# Tuning a nanobody against all-trans retinoic acid-induced differentiation factor

The target is all-trans retinoic acid-induced differentiation factor, a protein from a bony vertebrate.

Target sequence: MCKTTRTDLSFIFFLLIFLYSWFPVTQGSVQKVCSQCGGGLRNSSAVGELCKFNSSFVLEGRCCLQRHGEQELIVGLDLWNCSLTQVDEYLDQAFTAVIIDLSDNPVTNMSESAFQGFISLQYLALPRLLECPGGNRSWEHVDIFKSERICKGQKDACNATGDMSWLCPENSLCQPDGPGMFQCACASSYYGYKCLKEGAFPMLEFFGILGPLTVLTSALLWLSQRRKAKSS

Starting nanobody sequence: EVQLQESGGGLVQAGGSLRLSCAASGRTSRILIMGWFRQAPGKEREFVAEIYRALDPTYYADSVKGRFTISRDNAKNTVYLQMNSLKPEDTAVYYCAALYAGSTVETYWGQGTQVTVSS

Backbone model:
């Protein structure tokens, strides 16, 4: 019965890949960044005031959440005084946040890309030793208090110096990608390397051809192996 | 600190339209969110709409979705509430509010403008 073991492993492998691809990639109700730290918010915390502003916001642990149908968006994250030594783990879960407080933590350095994609961030409190992401020029106001640095009013990197269209290649548009960061996305109807190709990528044709070819090839190889096993 | 001045309220017939304005002055660059709230007589103040400073995401109460639109003019530091298809239930004092990030984060309120929708 050795023949079935090899075929079964290939079939199981494809099933696992198929099932894994079928699982929705939407986040579950568990967001580890919100439960990283115990305790409640301090009085008059920035995240607390944010969460009081709109009655549809819900405070859950260290997060202020806004529900949109079945999705929950983090609009505020308060990790004040959480004894964190690094902030890269799970921080990307809060990329939708307007207010983030990371002050009073023993973090001494931070990746420059830690806030990539944080385009909604307008208030960031950090330990005093850390620089504002994107540099002070990326923020309208940087206030320094005894133990913290507060970065306020993230600037749109695409509009920071006036005519920003020449920062991106021809047929592409500048899009903000977080404090001091931008990306160039192809204008509509353009794609490919440096946006030189015109038209939509034929996703349906590409996957519609690749999928059947993969299945057909696998079936032919499987049938060839069965014919060899029978003649042995 | 900031000051907020509402304008544009008044009397309008049911099914009509009205546009409210809220002009912000002072340290307006420290405003994170601006929004509209309303309070009908004998009722508690309720959320209507808000607009975020970054990239202008907007959110609405379910009772006004599809009828009201919030927008912003950054050059004038002014937020607008376009109210269409008005109903008598929309009658209230409309307040502008701003979430302000000074030395602390706090909410500032305007004086309010009366909107009356007659049937």
């Amino acid at each position: 019965m050795c023949k079935t073991t090899r075929t079964d492993l290939s079939f199981i492998f494809f099933l696992l890949i198929f099932l894994y691809s079928w699982f929705p990639v939407t986040q579950g109700s568990v967001q580890k960044v919100c439960s990283q730290c115990g305790g409640g918010l301090r009085n008059s915390s920035a995240v607390g005031e944010l969460c009081k502003f709109n009655s549809s916001f819900v405070l859950e642990g260290r997060c202020c959440l806004q529900r949109h149908g079945e999705q929950e968006l983090i609009v505020g994250l308060d990790l004040w005084n959480c004894s964190l030594t690094q902030v890269d783990e799970y921080l990307d879960q809060a990329f939708t946040a307007v207010i983030i407080d990371l002050s009073d933590n023993p973090v001494t350095n931070m990746s420059e890309s830690a806030f990539q994609g944080f385009i909604s961030l307008q208030y960031l409190a950090l330990p005093r030793l850390l620089e504002c992401p994107g540099g002070n020029r990326s923020w309208e106001h940087v206030d320094i208090f005894k133990s913290e640095r507060i970065c306020k009013g993230q600037k749109d990197a695409c509009n920071a110096t006036g005519d920003m269209s020449w920062l991106c290649p021809e047929n592409s548009l500048c899009q903000p990608d977080g404090p001091g960061m931008f990306q160039c996305a192809c204008a509509s109807s353009y794609y490919g390397y440096k946006c030189l190709k015109e038209g939509a990528f034929p996703m349906l044709e590409f996957f519609g051809i690749l999928g059947p070819l993969t299945v057909l090839t696998s079936a032919l190889l499987w049938l060839s192996q069965r014919r060899k096993a029978k003649s042995s | 600190e900031v000051q907020l001045q509402e304008s544009g309220g008044g009397l309008v017939q049911a099914g009509g339209s009205l546009r409210l304005s809220c002009a912000a002055s002072g340290r307006t660059s420290r405003i994170l969110i601006m929004g509209w709230f309303r309070q009908a007589p004998g009722k508690e103040r309720e959320f209507v709409a808000e607009i975020y400073r970054a990239l202008d995401p907007t959110y609405y109460a379910d009772s006004v979705k599809g009828r009201f639109t919030i927008s912003r003019d950054n050059a004038k530091n002014t937020v607008y509430l376009q109210m269409n298809s008005l109903k008598p239930e929309d009658t209230a004092v409309y307040y502008c509010a701003a979430l302000y990030a000074g030395s602390t984060v706090e909410t500032y309120w305007g004086q309010g403008t009366q909107v009356t929708v007659s049937s």

The site on the target spans a helix carrying Glu49, Leu50 and Phe53, strands carrying Ile99, Tyr123, Glu140 and Lys152, and loops that include Asn54, Phe57 and Ser120. The binder is a nanobody, which meets this surface with its three binding loops (CDR1, CDR2 and CDR3) and part of its framework. Numbering runs sequentially along each chain and follows no antibody scheme.

All structures and binding changes described here are computational predictions, not experimental observations. Each variant is made from the best design so far and compared with it.

## 1. Met34 to Thr

Changing Met34 to Thr in the binder's CDR1 is expected to help, and the substitution is carried forward. Neither the long methionine nor the small, polar threonine keeps up a contact with the target, so the contacts do not explain the gain.

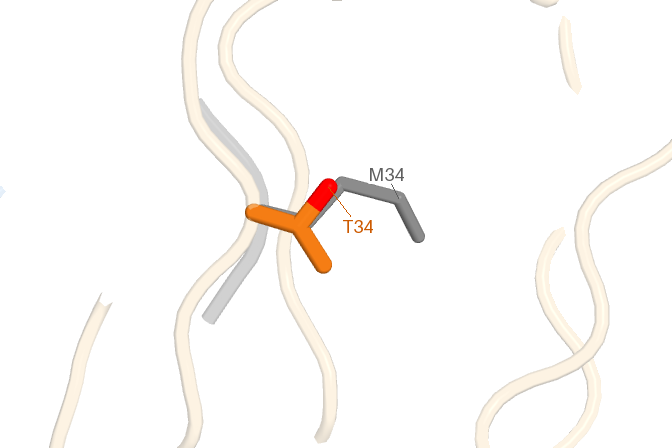
Binder Met34 to Thr, with the old side chain gray and the new one orange; target residues, blue in other close-ups, are too distant to appear. In every panel, a dashed line is a polar contact in that particular model; the text counts only contacts that most of the models share.

## 2. Arg30 to Leu

Replacing Arg30 with Leu in CDR1 is expected to help, and this variant becomes the best design so far. Arginine holds a positive charge near the target's positive Lys152, whereas leucine rests against that lysine. The likely benefit is that repulsion gives way to nonpolar contact with the lysine's hydrocarbon stem. Binder Tyr59 also picks up contact with target His68.

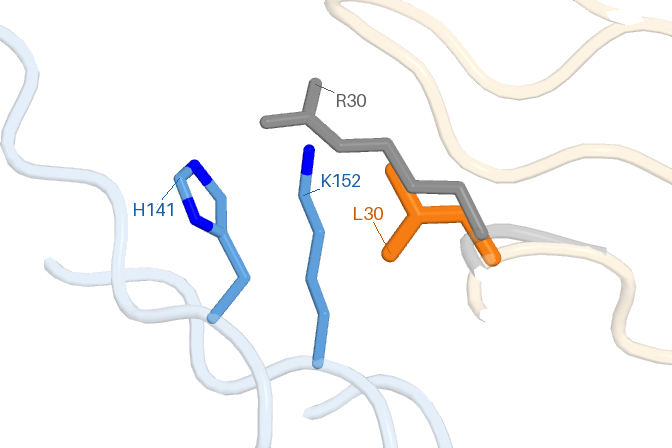
Binder Arg30 to Leu, beside target His141 and Lys152.

## 3. Leu32 to His and Leu99 to Trp

Together, Leu32 to His in CDR1 and Leu99 to Trp in CDR3 are expected to hurt greatly, and neither is kept. Leu32 lies against target Ile99 and Gln122, while histidine meets target Lys152 instead. Tryptophan retains the leucine's contact with target Phe53 but trades Leu50 for Ile99 and Tyr123.

Binder Leu30 also loses target Lys152, and binder Ala54 loses target Gln122. Added polarity at 32, added bulk at 99, or both could be responsible.

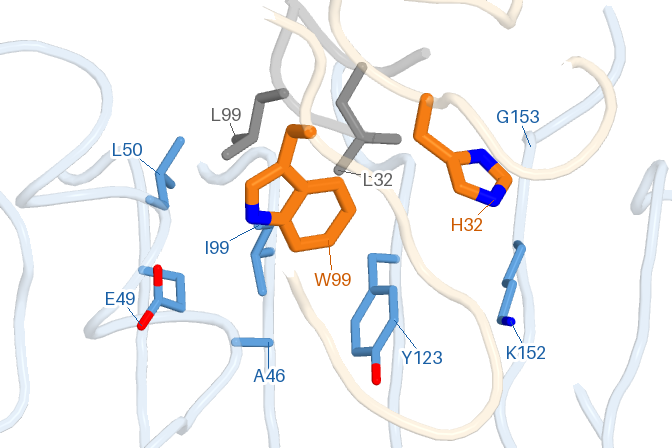
Binder Leu32 to His and Leu99 to Trp, among target residues including Leu50, Ile99, Tyr123 and Lys152.

## 4. Leu99 to Thr

On its own, Leu99 to Thr is expected to make little difference, so leucine stays for now. The shorter threonine only grazes target Leu50 and Phe53, and binder Arg53 loses its salt bridge to target Glu140. Meanwhile, binder Leu32, Ile33 and Tyr52 gain contact with target Val98, Phe57 and Val75, respectively. These gains and losses may roughly cancel.

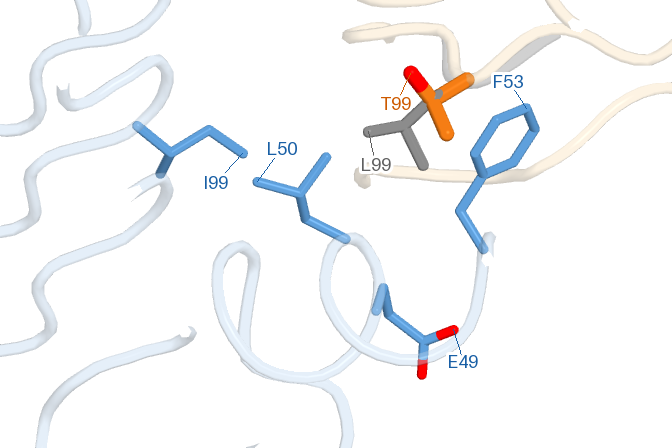
Binder Leu99 to Thr, with target Glu49, Leu50, Phe53 and Ile99.

## 5. Ala97 to Val

In CDR3, Ala97 to Val is expected to hurt and is set aside. Both side chains touch target Phe53, so valine's extra carbons bring no new partner. The space beside that ring may be too tight for a branched residue.

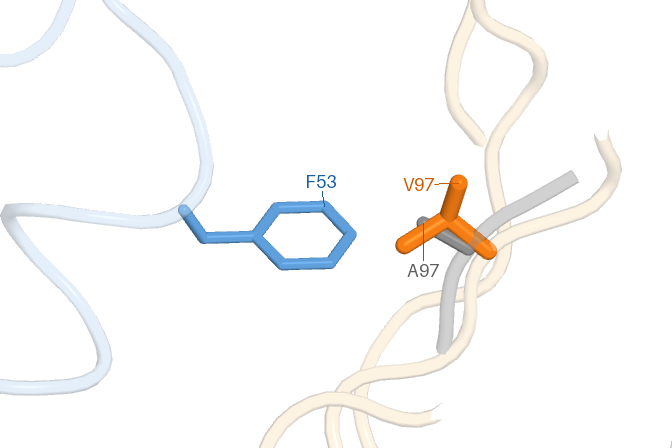
Binder Ala97 to Val, next to target Phe53.

## 6. Leu30 to Glu

Swapping Leu30 for Glu is expected to hurt, so leucine remains. Glutamate replaces the nonpolar contact with target Lys152 by a salt bridge and touches His141, but it also approaches the target's negative Asp143. With target charges of both signs nearby, arginine and glutamate each face a like charge, which may be why neutral leucine fares better than either.

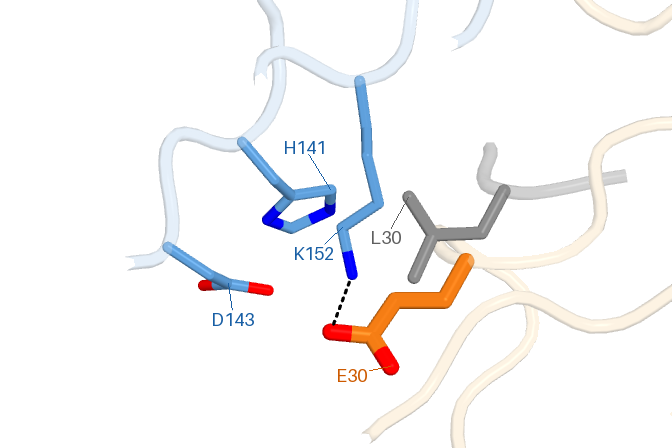
Binder Leu30 to Glu, with target His141, Asp143 and Lys152.

## 7. Ser29 to Asp and Leu99 to Ile

The pairing of Ser29 to Asp in CDR1 with Leu99 to Ile in CDR3 is expected to hurt and is dropped. Serine only brushes target Glu140, while aspartate forms a hydrogen bond with target His141. Isoleucine keeps the contacts with target Leu50 and Phe53, and binder Thr107 gains hydrogen bonds to target Glu49.

These contacts do not account for the loss, and neither substitution can be singled out. In general, a new hydrogen bond need not pay off, because polar groups give up water to form it.

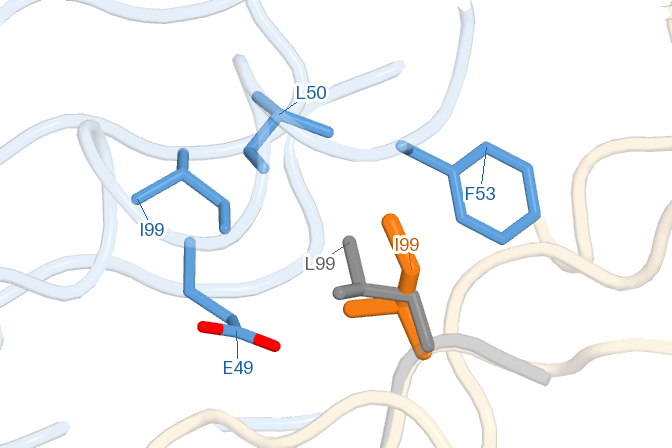
Binder Leu99 to Ile, with target Glu49, Leu50, Phe53 and Ile99.

## 8. Leu55 to Phe

Changing Leu55 to Phe in CDR2 is expected to leave binding about the same, and it is not adopted. Leucine touches target Ile119, and the larger ring also reaches Asp156 and Pro176. This position appears to tolerate extra bulk without profiting from it.

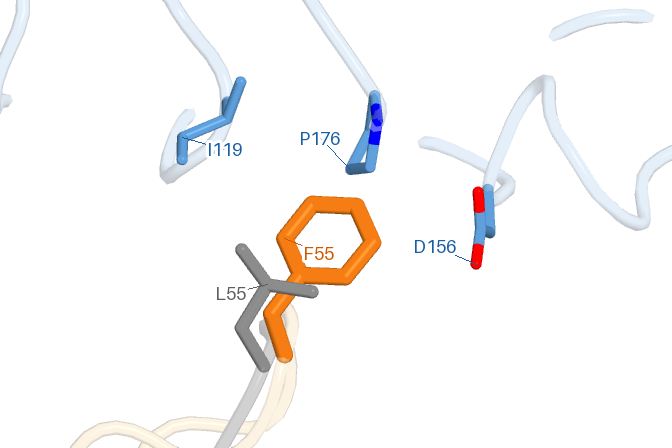
Binder Leu55 to Phe, with target Ile119, Asp156 and Pro176.

## 9. Thr107 to Gly

Substituting Gly for Thr107 in CDR3 is expected to hurt, so threonine is retained. Threonine leans on target Phe53, whereas glycine has no side chain and makes no lasting contact. Binder Phe37 gains contact with target Asn54, but this apparently does not make up for uncovering part of the ring or loosening the backbone.

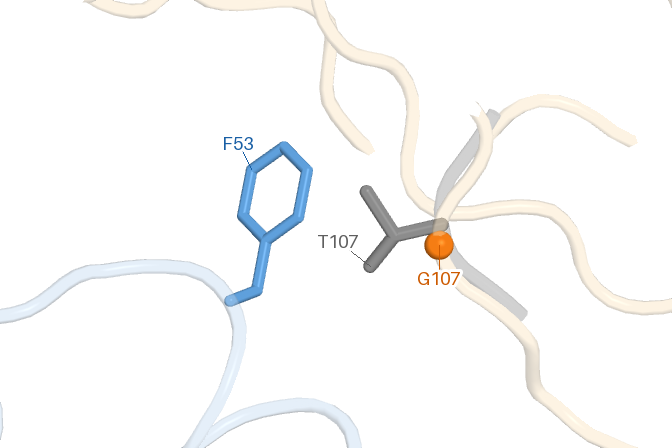
Binder Thr107 to Gly, next to target Phe53.

## 10. Ala97 to Ile

Ala97 to Ile is expected to hurt greatly, and alanine stays. Isoleucine still touches target Phe53, but contacts change elsewhere. Binder Leu30 and Ala54 part from target Lys152 and Ser120, and binder Glu50 loses its hydrogen bond to target Gln66. Binder Leu32, Leu55 and Leu99 gain target Tyr123, Asp156 and Glu49, respectively.

The penalty grows from valine to isoleucine, suggesting that bulk at position 97 disturbs how the whole binder sits.

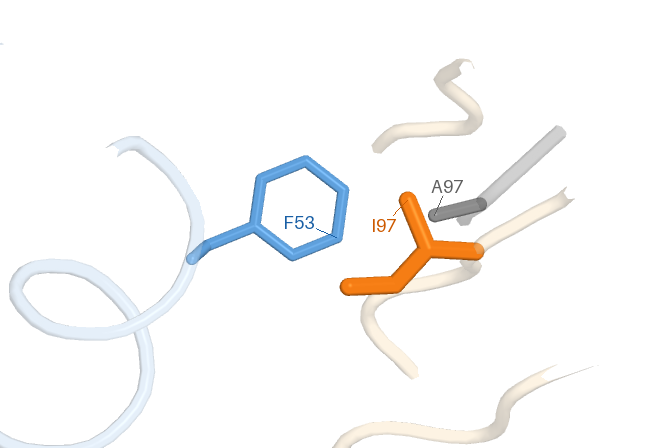
Binder Ala97 to Ile, next to target Phe53.

## 11. Asp56 to Gly and Leu99 to Thr

Combining Asp56 to Gly in CDR2 with Leu99 to Thr in CDR3 is expected to help, and both enter the best design so far. Aspartate has no consistent partner, while glycine lightly touches target Ser120. Threonine maintains contact with target Leu50 and Phe53. Binder Leu32 gains target Val98 and binder Ile33 gains target Leu50 and Phe57, although the salt bridge from binder Arg53 to target Glu140 is lost.

Thr99 alone is neutral in variant 4, so Gly56 seems to contribute, at least alongside threonine. A more flexible CDR2 may let the binder settle against the target's hydrophobic residues.

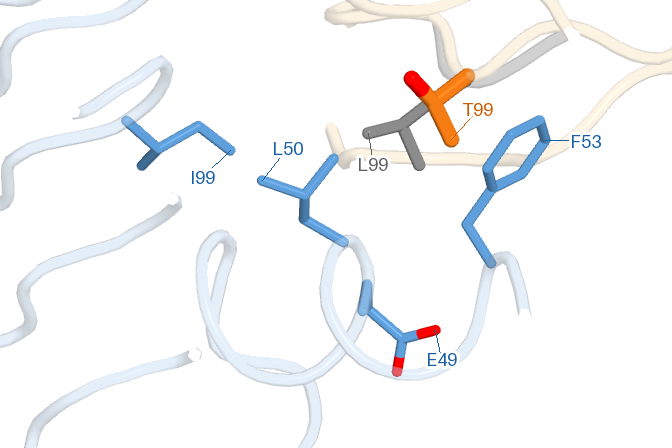
Binder Leu99 to Thr, with target Glu49, Leu50, Phe53 and Ile99.

## 12. Leu30 to Arg and Thr99 to Leu

Returning Leu30 to Arg and Thr99 to Leu is expected to hurt greatly, so neither reversal is kept. Arginine again puts a positive charge by target Lys152, where leucine made nonpolar contact. Leu99 touches target Leu50 and Phe53 as threonine does, but binder Ile33 loses target Leu50 and Phe57, and binder Phe37 loses target Asn54. Renewed repulsion and poorer seating of Ile33 are both plausible causes, and their shares cannot be separated.

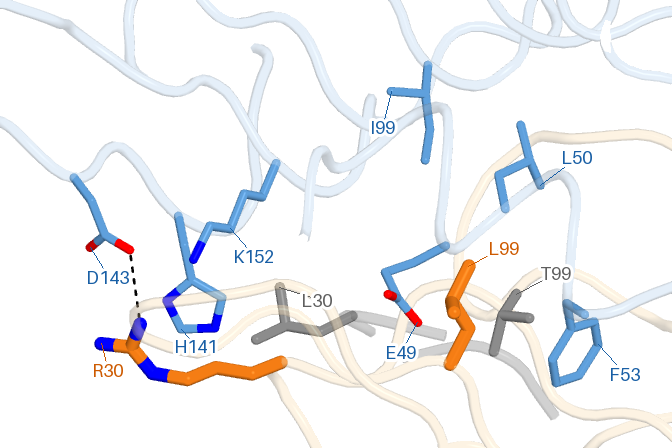
Binder Leu30 to Arg and Thr99 to Leu, among target residues including Leu50, Phe53, Asp143 and Lys152.

## 13. Ile33 to Gln

In CDR1, Ile33 to Gln is expected to hurt greatly and is discarded. Isoleucine nestles against target Leu50, Phe53 and Phe57, while glutamine misses Phe57 and the binder moves on the target. Binder Ser29, Leu30 and Leu32 lose target Glu140, Lys152 and Val98, respectively, and new contacts from binder Leu32, Glu50 and Tyr52 do not compensate. A polar amide probably suits this oily patch poorly.

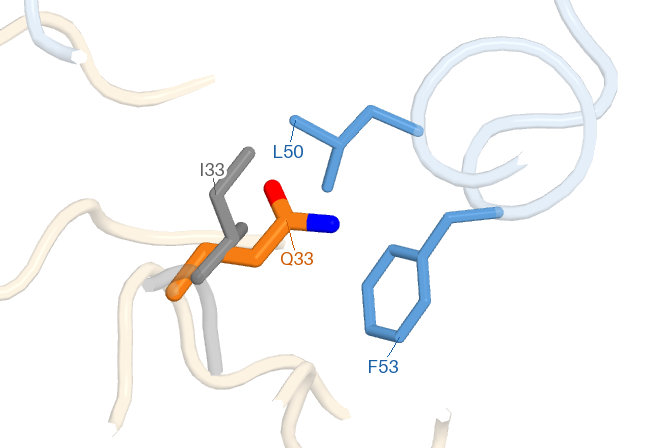
Binder Ile33 to Gln, with target Leu50 and Phe53 and the earlier binder superimposed on the new pose.

## 14. Gly35 to Pro and Pro57 to Leu

Making Gly35 to Pro in CDR1 together with Pro57 to Leu in CDR2 is expected to hurt greatly, and the pair is not kept. Pro35 presses on target Phe53, which glycine only skims, and position 57 exchanges target His68 for Ser120. Binder Val105 gains target Ile99, but binder Ser29, Leu30 and Ile33 lose target Glu140, Lys152 and Leu50. Proline restricts the backbone, so either adding or removing one could reshape the loops.

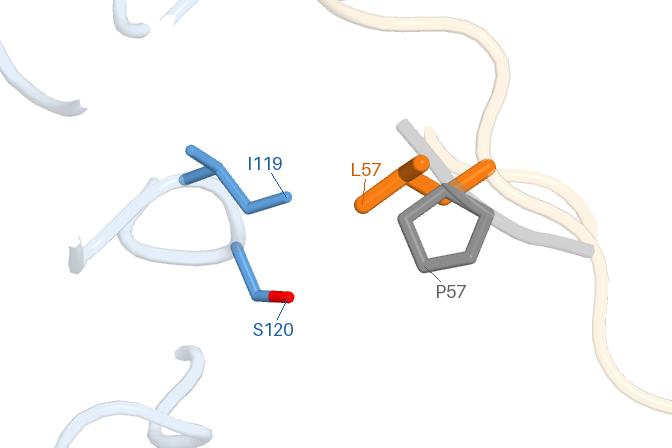
Binder Pro57 to Leu, with target Ile119 and Ser120 and the earlier binder superimposed on the new pose.

## The resulting design

The best design overall is variant 11, which carries Arg30 to Leu, Met34 to Thr, Asp56 to Gly and Leu99 to Thr. It is predicted to be far better than the starting nanobody, and its interface is modelled with confidence.

Final sequence: EVQLQESGGGLVQAGGSLRLSCAASGRTSLILITGWFRQAPGKEREFVAEIYRALGPTYYADSVKGRFTISRDNAKNTVYLQMNSLKPEDTAVYYCAATYAGSTVETYWGQGTQVTVSS

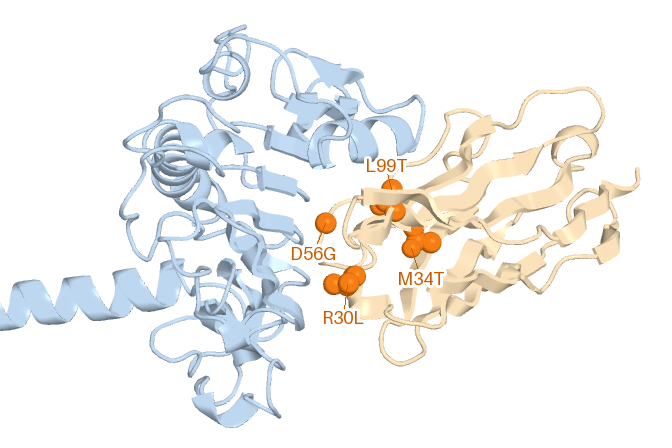
The final complex, with the target pale blue, the binder pale orange and the side chains that differ from the start as orange spheres.

## What this target wants from a binder

The predictions favor a close fit around target Phe53, supplied by binder Ile33, Phe37, Ala97, Thr99 and Thr107. They prefer a hydrophobic side chain at 33, a very small one at 97 and threonine over glycine at 107. A compact threonine at 99 is favored when paired with glycine at 56.

Around this core, the favored design sets nonpolar Leu30 against target Lys152 and Leu32 against target Val98, Ile99 and Gln122. Binder Glu50 forms hydrogen bonds with target Asn54 and Gln66, as does the backbone of binder Ala101 and Gly102 with target Lys152, though no variant tests these positions. Binder position 55 accepts leucine or phenylalanine, and threonine is preferred at 34 for reasons the contacts leave open.

The predictions argue against charge at 30, a polar amide at 33 and bulk at 97, and less directly against changing loop prolines. They favor keeping the hydrophobic core well seated over adding contacts for their own sake.